# Substitutions in a minibinder against mouse Oncostatin-M

The target is mouse Oncostatin-M: NRGCSNSSSQLLSQLQNQANLTGNTESLLEPYIRLQNLNTPDLRAACTQHSVAFPSEDTLRQLSKPHFLSTVYTTLDRVLYQLDALRQKFLKTPAFPKLDSARHNILGIRNNVFCMARLLNHSLEIPEPTQTDSGASRSTTTPDVFNTKIGSCGFLWGYHRFMGSVGRVFREWDDGSTRSRR

The starting binder is: GRKRLRIRLKGSPEEQEVELSEAEYDGLFDQARDQVRQLKRFVRKYGGKKGFANFVRGYRASIADLEALLANPNATNEEVLAAILDAENA

Predicted structure:
């Protein structure tokens, strides 16, 4: 229906590769740090201290396969929203094409997650539009220039960690791990 | 209405078109004043910290540019918007 033509094993392999590549911080975070001049130990430390809450790897490992797929799908929706917000802060710059590449990759991963759910005969509920504040701190004052840069950095840090965790969970599906949930 | 402004950012070879709501347009000078205040707070807090020296230097320059525009009775909304965005990109 949504271009789901690959077998279960092909989808799993694709998802493992996609998550691994997306979890590599050179795909977005490191270019962002360089572009925003955040590449000192103090600034990198500030970035990781602002990391946005994502489902932890332990939480993801404890989910059933349907709940894992649903959680990844909805989390990627929140990521897409945040990447679009981040893009709005840049006035069309060819110097940051990795942002567009990241968005494209996340759309592909979300589609493959949807297809995997269908092949496993799980009803993946497409969420109704909901509040998508994914743990970003709500400011009670006008956001300032520097805090905005650091907040975005923290979001990207969490995003890359999350994608690495997703890849590791999918890899356990492949090797016959006995963490099955009936 | 919507307002369309053509601006030139530092280091950009071409002008950019930015669209603002009427409220954003009417509030640009107040936004610039608020930005000067927040940048000055940053410089006070981090001015002696070597890990932040590049940001302190850039924000001091942004403060100077914004204050010059705020003191200029002929400053245009386009000039103020460009300086605001240049500070955000610093």
């Amino acid at each position: 229906n949504r271009g789901c033509s690959n077998s279960s094993s092909q989808l799993l392999s694709q998802l493992q590769n996609q998550a691994n590549l997306t979890g590599n911080t050179e795909s977005l975070l490191e270019p962002y740090i360089r572009l925003q001049n955040l590449n000192t130990p103090d600034l990198r430390a500030a970035c990781t201290q602002h990391s946005v809450a994502f489902p932890s790897e332990d939480t993801l490992r404890q989910l059933s396969k349907p709940h894992f797929l649903s959680t990844v799908y909805t989390t990627l929706d929140r990521v897409l929203y945040q990447l679009d917000a981040l893009r709005q802060k840049f006035l069309k710059t060819p110097a940051f094409p990795k942002l567009d590449s990241a968005r494209h990759n996340i759309l592909g991963i979300r589609n493959n997650v949807f297809c995997m759910a269908r092949l496993l005969n799980h009803s993946l509920e497409i969420p109704e539009p909901t509040q998508t504040d994914s743990g970003a701190s709500r400011s009670t004052t006008t956001p300032d220039v520097f805090n905005t840069k650091i907040g975005s950095c923290g979001f990207l840090w969490g995003y890359h960690r999350f994608m690495g965790s997703v890849g590791r969970v999918f890899r356990e599906w492949d090797d016959g791990s006995t963490r099955s949930r009936r | 209405g919507r307002k369309r402004l053509r601006i030139r950012l530092k280091g950009s070879p071409e002008e950019q078109e930015v669209e603002l709501s009427e409220a954003e347009y009417d509030g640009l000078f107040d936004q610039a004043r608020d930005q000067v205040r927040q940048l000055k707070r940053f410089v006070r807090k981090y001015g002696g910290k070597k890990g932040f020296a590049n940001f302190v230097r850039g924000y001091r320059a942004s403060i100077a540019d914004l204050e010059a525009l705020l003191a200029n009775p002929n400053a245009t909304n386009e000039e103020v918007l460009a300086a605001i965005l240049d500070a955000e990109n610093a």

Every structure and effect described here comes from computational prediction rather than measurement.

## 1. Positions 64 and 90

The first mutant changes the binder from A to K at position 64 and A to I at position 90. A64 has no stable contact, while the A90 backbone hydrogen-bonds to target K149.

The result is a predicted gain, making this the baseline for subsequent substitutions. K64 stays off the interface and I90 only grazes target Q36, N37 and K149, so the contacts do not explain the gain.

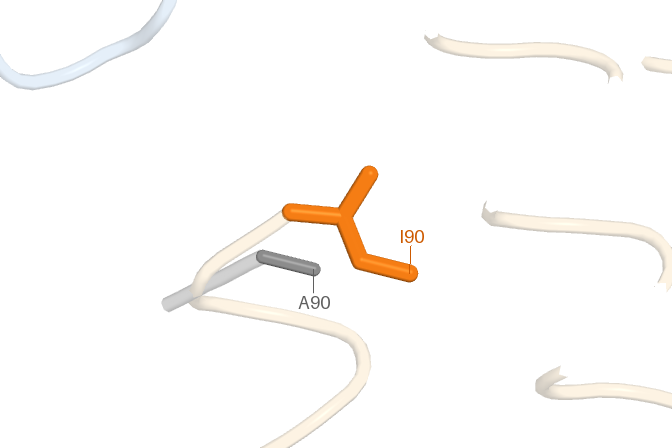
A to I at position 90, old side chain gray and new orange, with no target residue (otherwise blue) near enough to draw. Only one of the repeated predictions is pictured each time, with dashes for its possible hydrogen bonds; the text counts only contacts that most of the models share.

## 2. Positions 3, 38 and 85

The substitutions are K to Y at position 3, Q to N at 38 and L to K at 85. K3 makes no contact, Q38 hydrogen-bonds to the target backbone at P143 and V145 and rests against D144, and L85 brushes target K92.

The prediction is essentially unchanged, and the baseline stays. N38 retains target D144 and bonds to the T142 backbone, while Y3 and K85 lack contacts. New salt bridges elsewhere may offset lost packing.

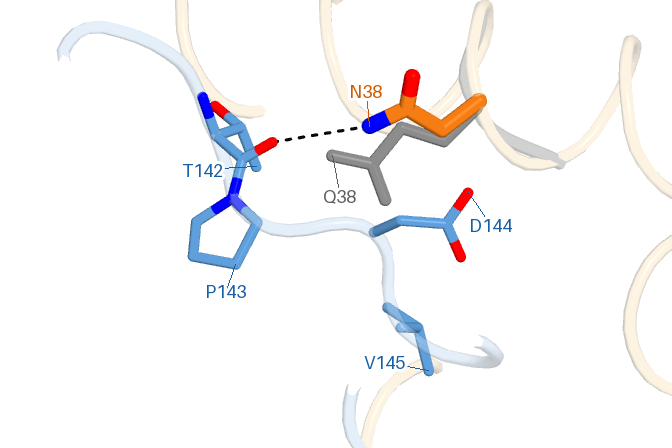
Q to N at position 38, with target T142, P143, D144 and V145.

## 3. Positions 16, 38 and 52

This mutant combines Q to Y at position 16, Q to N at 38 and F to Y at 52. Q16 contacts target K92, Q38 target P143 to V145, and F52 target L43 and F146.

A predicted gain carries all three forward. Y16 lies against target K92 and T93, Y52 adds target D42, and N38 makes only light contact. The tyrosines' wider reach may be responsible, though neither is tested alone.

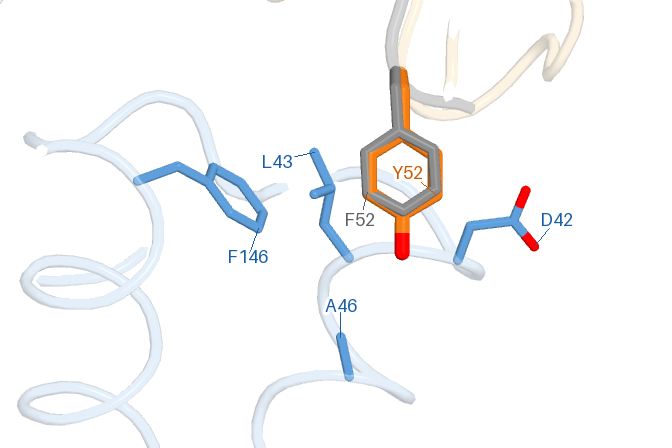
F to Y at position 52, with target D42, L43, A46 and F146.

## 4. Positions 9, 51 and 52

Here the substitutions are L to H at position 9, G to L at 51 and Y to R at 52. L9 grazes target T93, the G51 backbone bonds to target T40, and Y52 covers target D42, L43 and F146.

A predicted loss follows. H9 brushes target K92, L51 trades the T40 bond for D42 contact, and R52 keeps only L43 and F146. Charge probably suits that hydrophobic pair poorly.

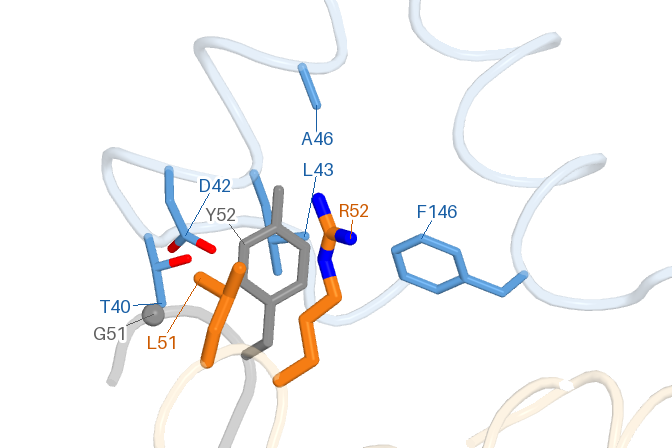
Y to R at position 52 and G to L at 51, with target T40, D42, L43 and F146.

## 5. Positions 16, 35 and 38

The mutant carries Y to W at position 16, Q to Y at 35 and N to K at 38. Y16 meets target K92 and T93, Q35 meets target V145, and N38 skims target T142 to D144.

The predicted loss is large. K38 bonds to the target T142 backbone, but W16 disengages and Y35 scarcely reaches target V145. The larger side chains may fit badly.

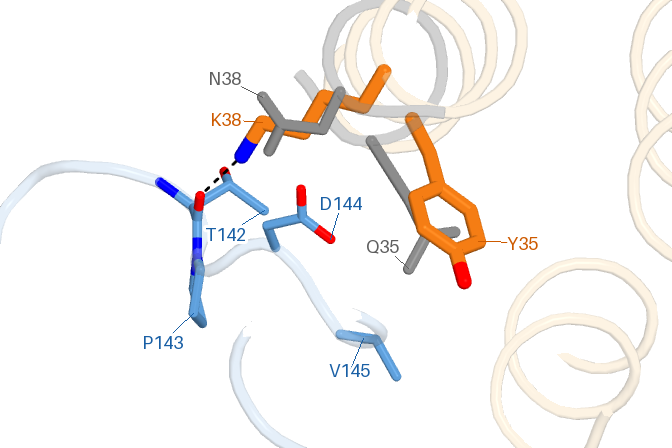
N to K at position 38 and Q to Y at 35, with target T142 to V145.

## 6. Positions 38 and 55

N to Q at position 38 accompanies F to H at 55. N38 skims target T142 to D144, while F55, on helix 2, nestles among target N37, L38, L43, F146 and K149.

The pair produces a large predicted loss. Q38 bonds to the target backbone from T142 to V145, but H55 retains only target N37 and F146. The added bonds apparently cannot replace hydrophobic packing against the leucines.

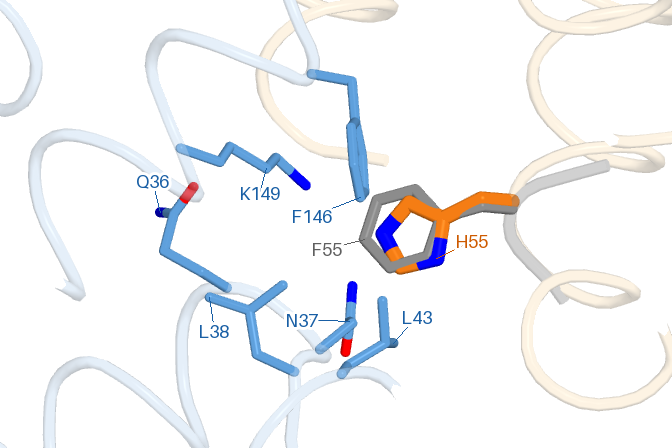
F to H at position 55, with target N37, L38, L43, F146 and K149.

## 7. Positions 12, 26 and 85

The substitutions are S to D at position 12, D to E at 26 and L to K at 85. None of the old residues holds a stable contact.

A slight predicted gain makes this the new baseline. D12, in a loop, forms a salt bridge with target K92, K85 grazes target L91, and E26 stays clear. Binder Y16 shifts from target T93 to L91. Charge pairing plausibly contributes.

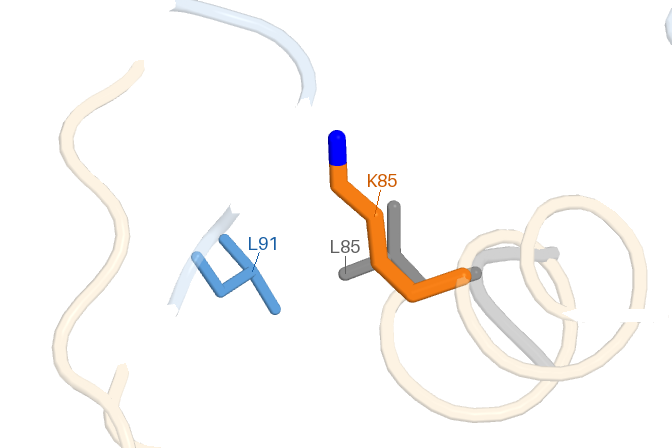
L to K at position 85, with target L91.

## 8. Positions 55, 62 and 90

This mutant has F to H at position 55, S to A at 62 and I to A at 90. F55 occupies the site around target L38, L43 and F146, S62 lacks contacts, and the I90 backbone bonds to target N37.

The outcome is a predicted loss. H55 bonds to target K149 and the Q36 backbone, and the A90 backbone also reaches K149. H55 leaves the hydrophobic residues, however, which is the likely cost.

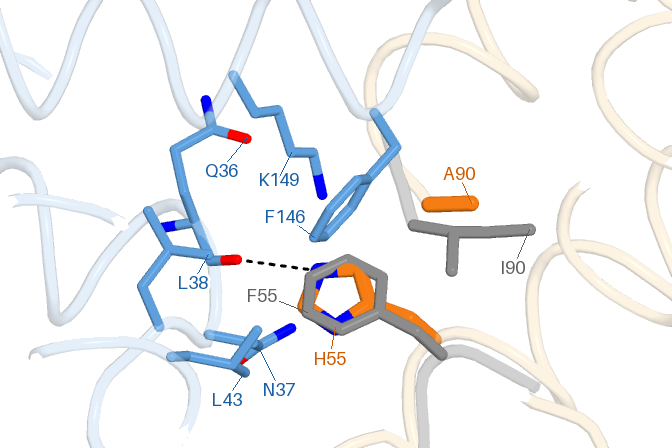
F to H at position 55 and I to A at 90, with target Q36, N37, L38, L43, F146 and K149.

## 9. Positions 9 and 38

L to W at position 9 joins N to H at 38. L9 brushes target L91, and N38 rests against target D144.

Together they give a predicted loss. W9 settles against target L91, and H38 keeps target D144 while bonding to the T142 backbone. Binder Y16 loses its L91 contact, perhaps through competition with W9.

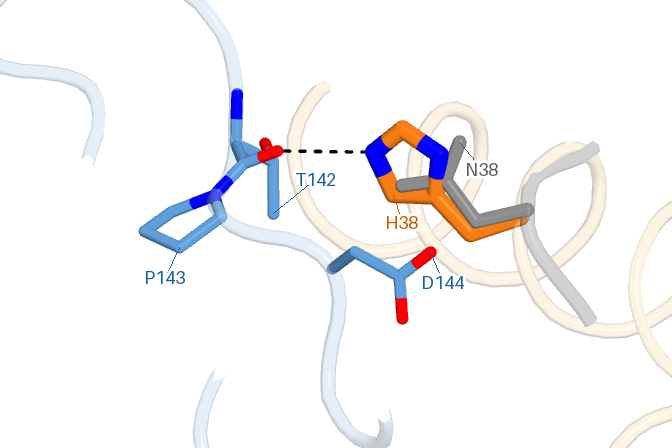
N to H at position 38, with target T142, P143 and D144.

## 10. Positions 18, 51 and 59

The substitutions are V to L at position 18, G to N at 51 and Y to E at 59. V18 grazes target L91, G51 bonds to target T40, and Y59 covers target V145 and F146.

A large predicted loss results. The binder cannot be placed reliably, so its contacts are unknown. One possible cause is a carboxylate replacing a ring on hydrophobic surface.

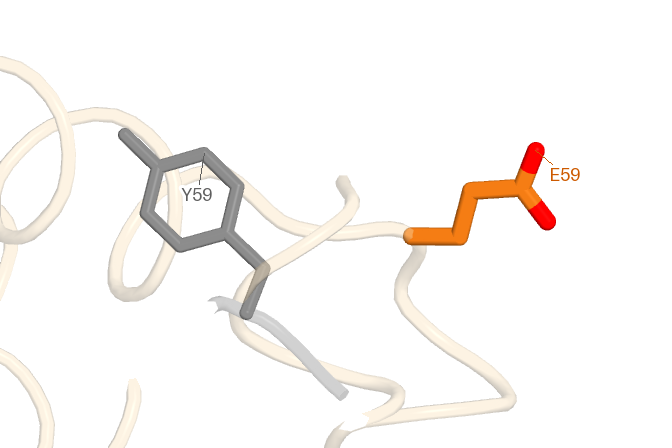
Y to E at position 59, with the old binder overlaid on the new pose and no target residue near enough to draw.

## 11. Positions 16 and 52

This mutant pairs Y to F at position 16 with Y to M at 52. Y16 contacts target L91 and K92, and Y52 target D42, L43 and F146.

It shows a predicted loss. F16 preserves both partners, whereas M52 gives up target D42. Binder G51 and Y59 also lose target T40 and F146, respectively, suggesting that helix 2 sits less well.

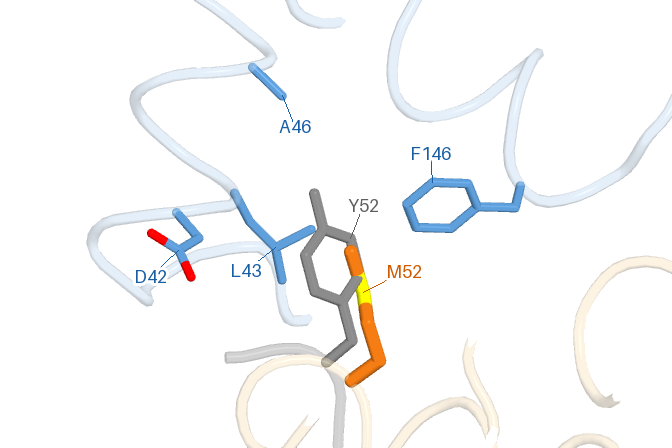
Y to M at position 52, with target D42, L43, A46 and F146.

## 12. Positions 31, 55 and 87

The substitutions are Q to L at position 31, F to R at 55 and A to W at 87. Q31 meets target T142, F55 fills its hydrophobic site, and A87 brushes target V145.

The predicted loss is large, and no reliable binding arrangement emerges. Charge at 55 or bulk at 87 could be responsible.

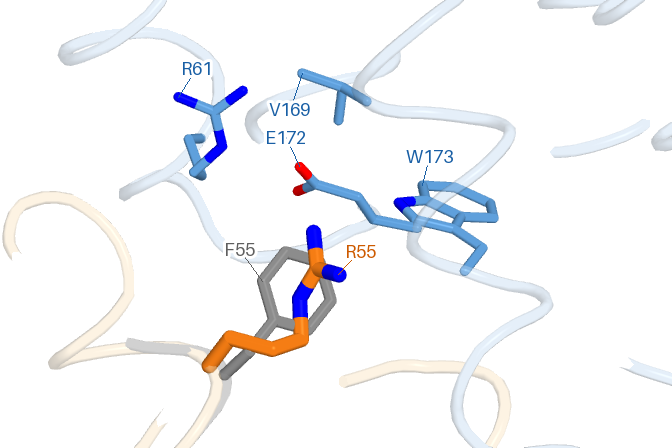
F to R at position 55, with the old binder overlaid on the new pose beside target R61, V169, E172 and W173.

## 13. Positions 55 and 89

F to H at position 55 now accompanies N to L at 89. F55 contacts target N37, L38, L43, F146 and K149, and N89 grazes K149.

A slight predicted loss follows. H55 keeps target N37 and F146 and bonds to K149, while L89 brushes target N37. These contacts may partly compensate for losing the target leucines.

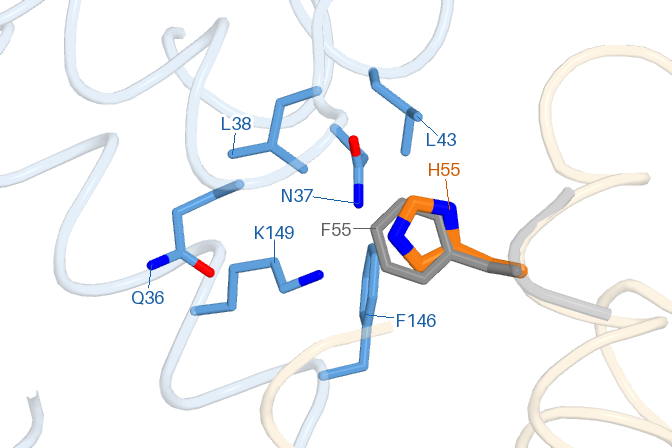
F to H at position 55, with target N37, L38, L43, F146 and K149.

## 14. Positions 51 and 55

The mutant carries G to Q at position 51 and F to Q at 55. G51 bonds to target T40, and F55 covers the patch around target L38, L43 and F146.

This brings a large predicted loss. Q51 lies against target D42, and Q55 only bonds to the target N37 backbone. Helix 2 probably suffers from losing both the ring and the T40 bond.

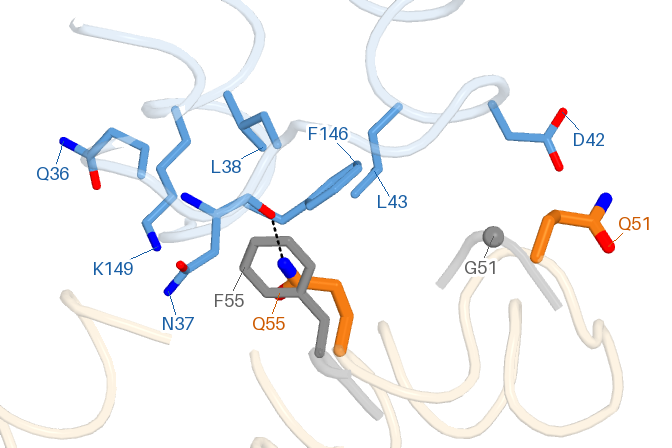
F to Q at position 55 and G to Q at 51, with target N37, L38, D42, L43 and F146.

## 15. Positions 52 and 55

Y to F at position 52 joins F to H at 55. Both old rings touch target L43 and F146, among other residues.

The result is a predicted loss. F52 retains the tyrosine's partners, while H55 bonds to target K149 but loses L38 and L43, again implicating reduced hydrophobic packing.

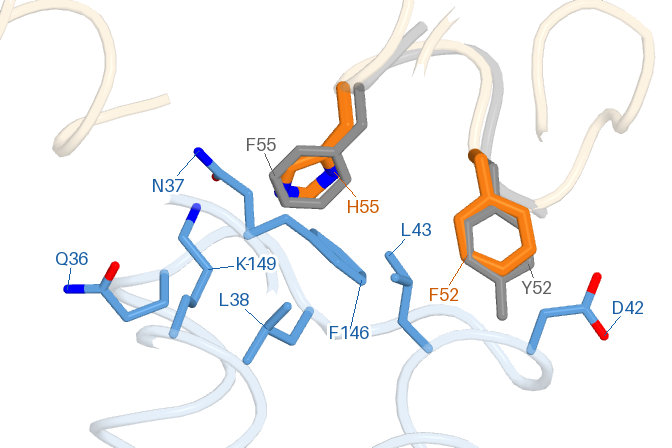
F to H at position 55 and Y to F at 52, with target L38, D42, L43, F146 and K149.

## 16. Positions 52 and 88

The substitutions are Y to F at position 52 and E to Y at 88. Y52 covers target D42, L43 and F146, and the E88 backbone bonds to target K149.

The mutant registers a predicted loss. Y88 keeps that bond and adds target V145 and T148, but F52 retains only target L43, and binder G51 loses target T40. Weaker contact along helix 2 may outweigh the additions.

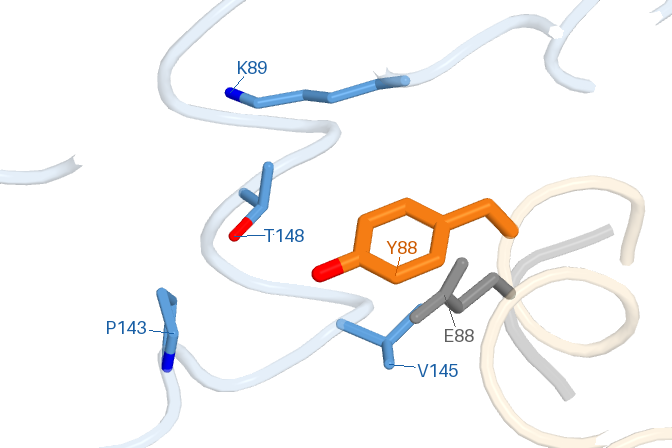
E to Y at position 88, with target K89, P143, V145 and T148.

## Final design and target preferences

Mutant 7, which includes the substitutions of mutants 1 and 3, is best overall, with a large predicted gain over the start and a confidently modelled interface.

Its sequence is: GRKRLRIRLKGDPEEYEVELSEAEYEGLFDQARDQVRNLKRFVRKYGGKKGYANFVRGYRASIKDLEALLANPNATNEEVLAAIKDAENI

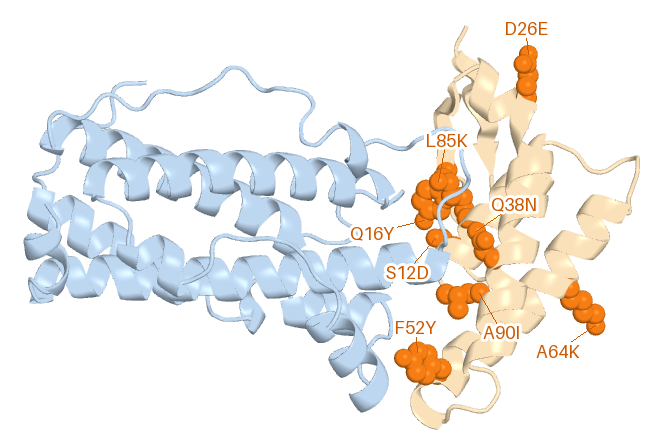
The final complex, target pale blue and binder pale orange, with side chains changed from the start as orange spheres.

The predictions favor an aromatic face on binder helix 2, with Y52, F55 and Y59 covering target L38, L43, V145 and F146, and G51 bonding through its backbone to target T40. Around it, they favor polar binder residues (Q31, D34, Q35, N38 and R41) along target T142 to V145, an acidic D12 and aromatic Y16 near target K92, and backbone bonds from binder E88 and I90 to target K149 and N37, respectively.

They disfavor polar or charged replacements for the helix 2 rings, loss of tyrosine at 52, larger residues at 51, and extra hydrogen bonds gained at the expense of hydrophobic packing. Because every mutant combines substitutions, each single-position preference remains an inference.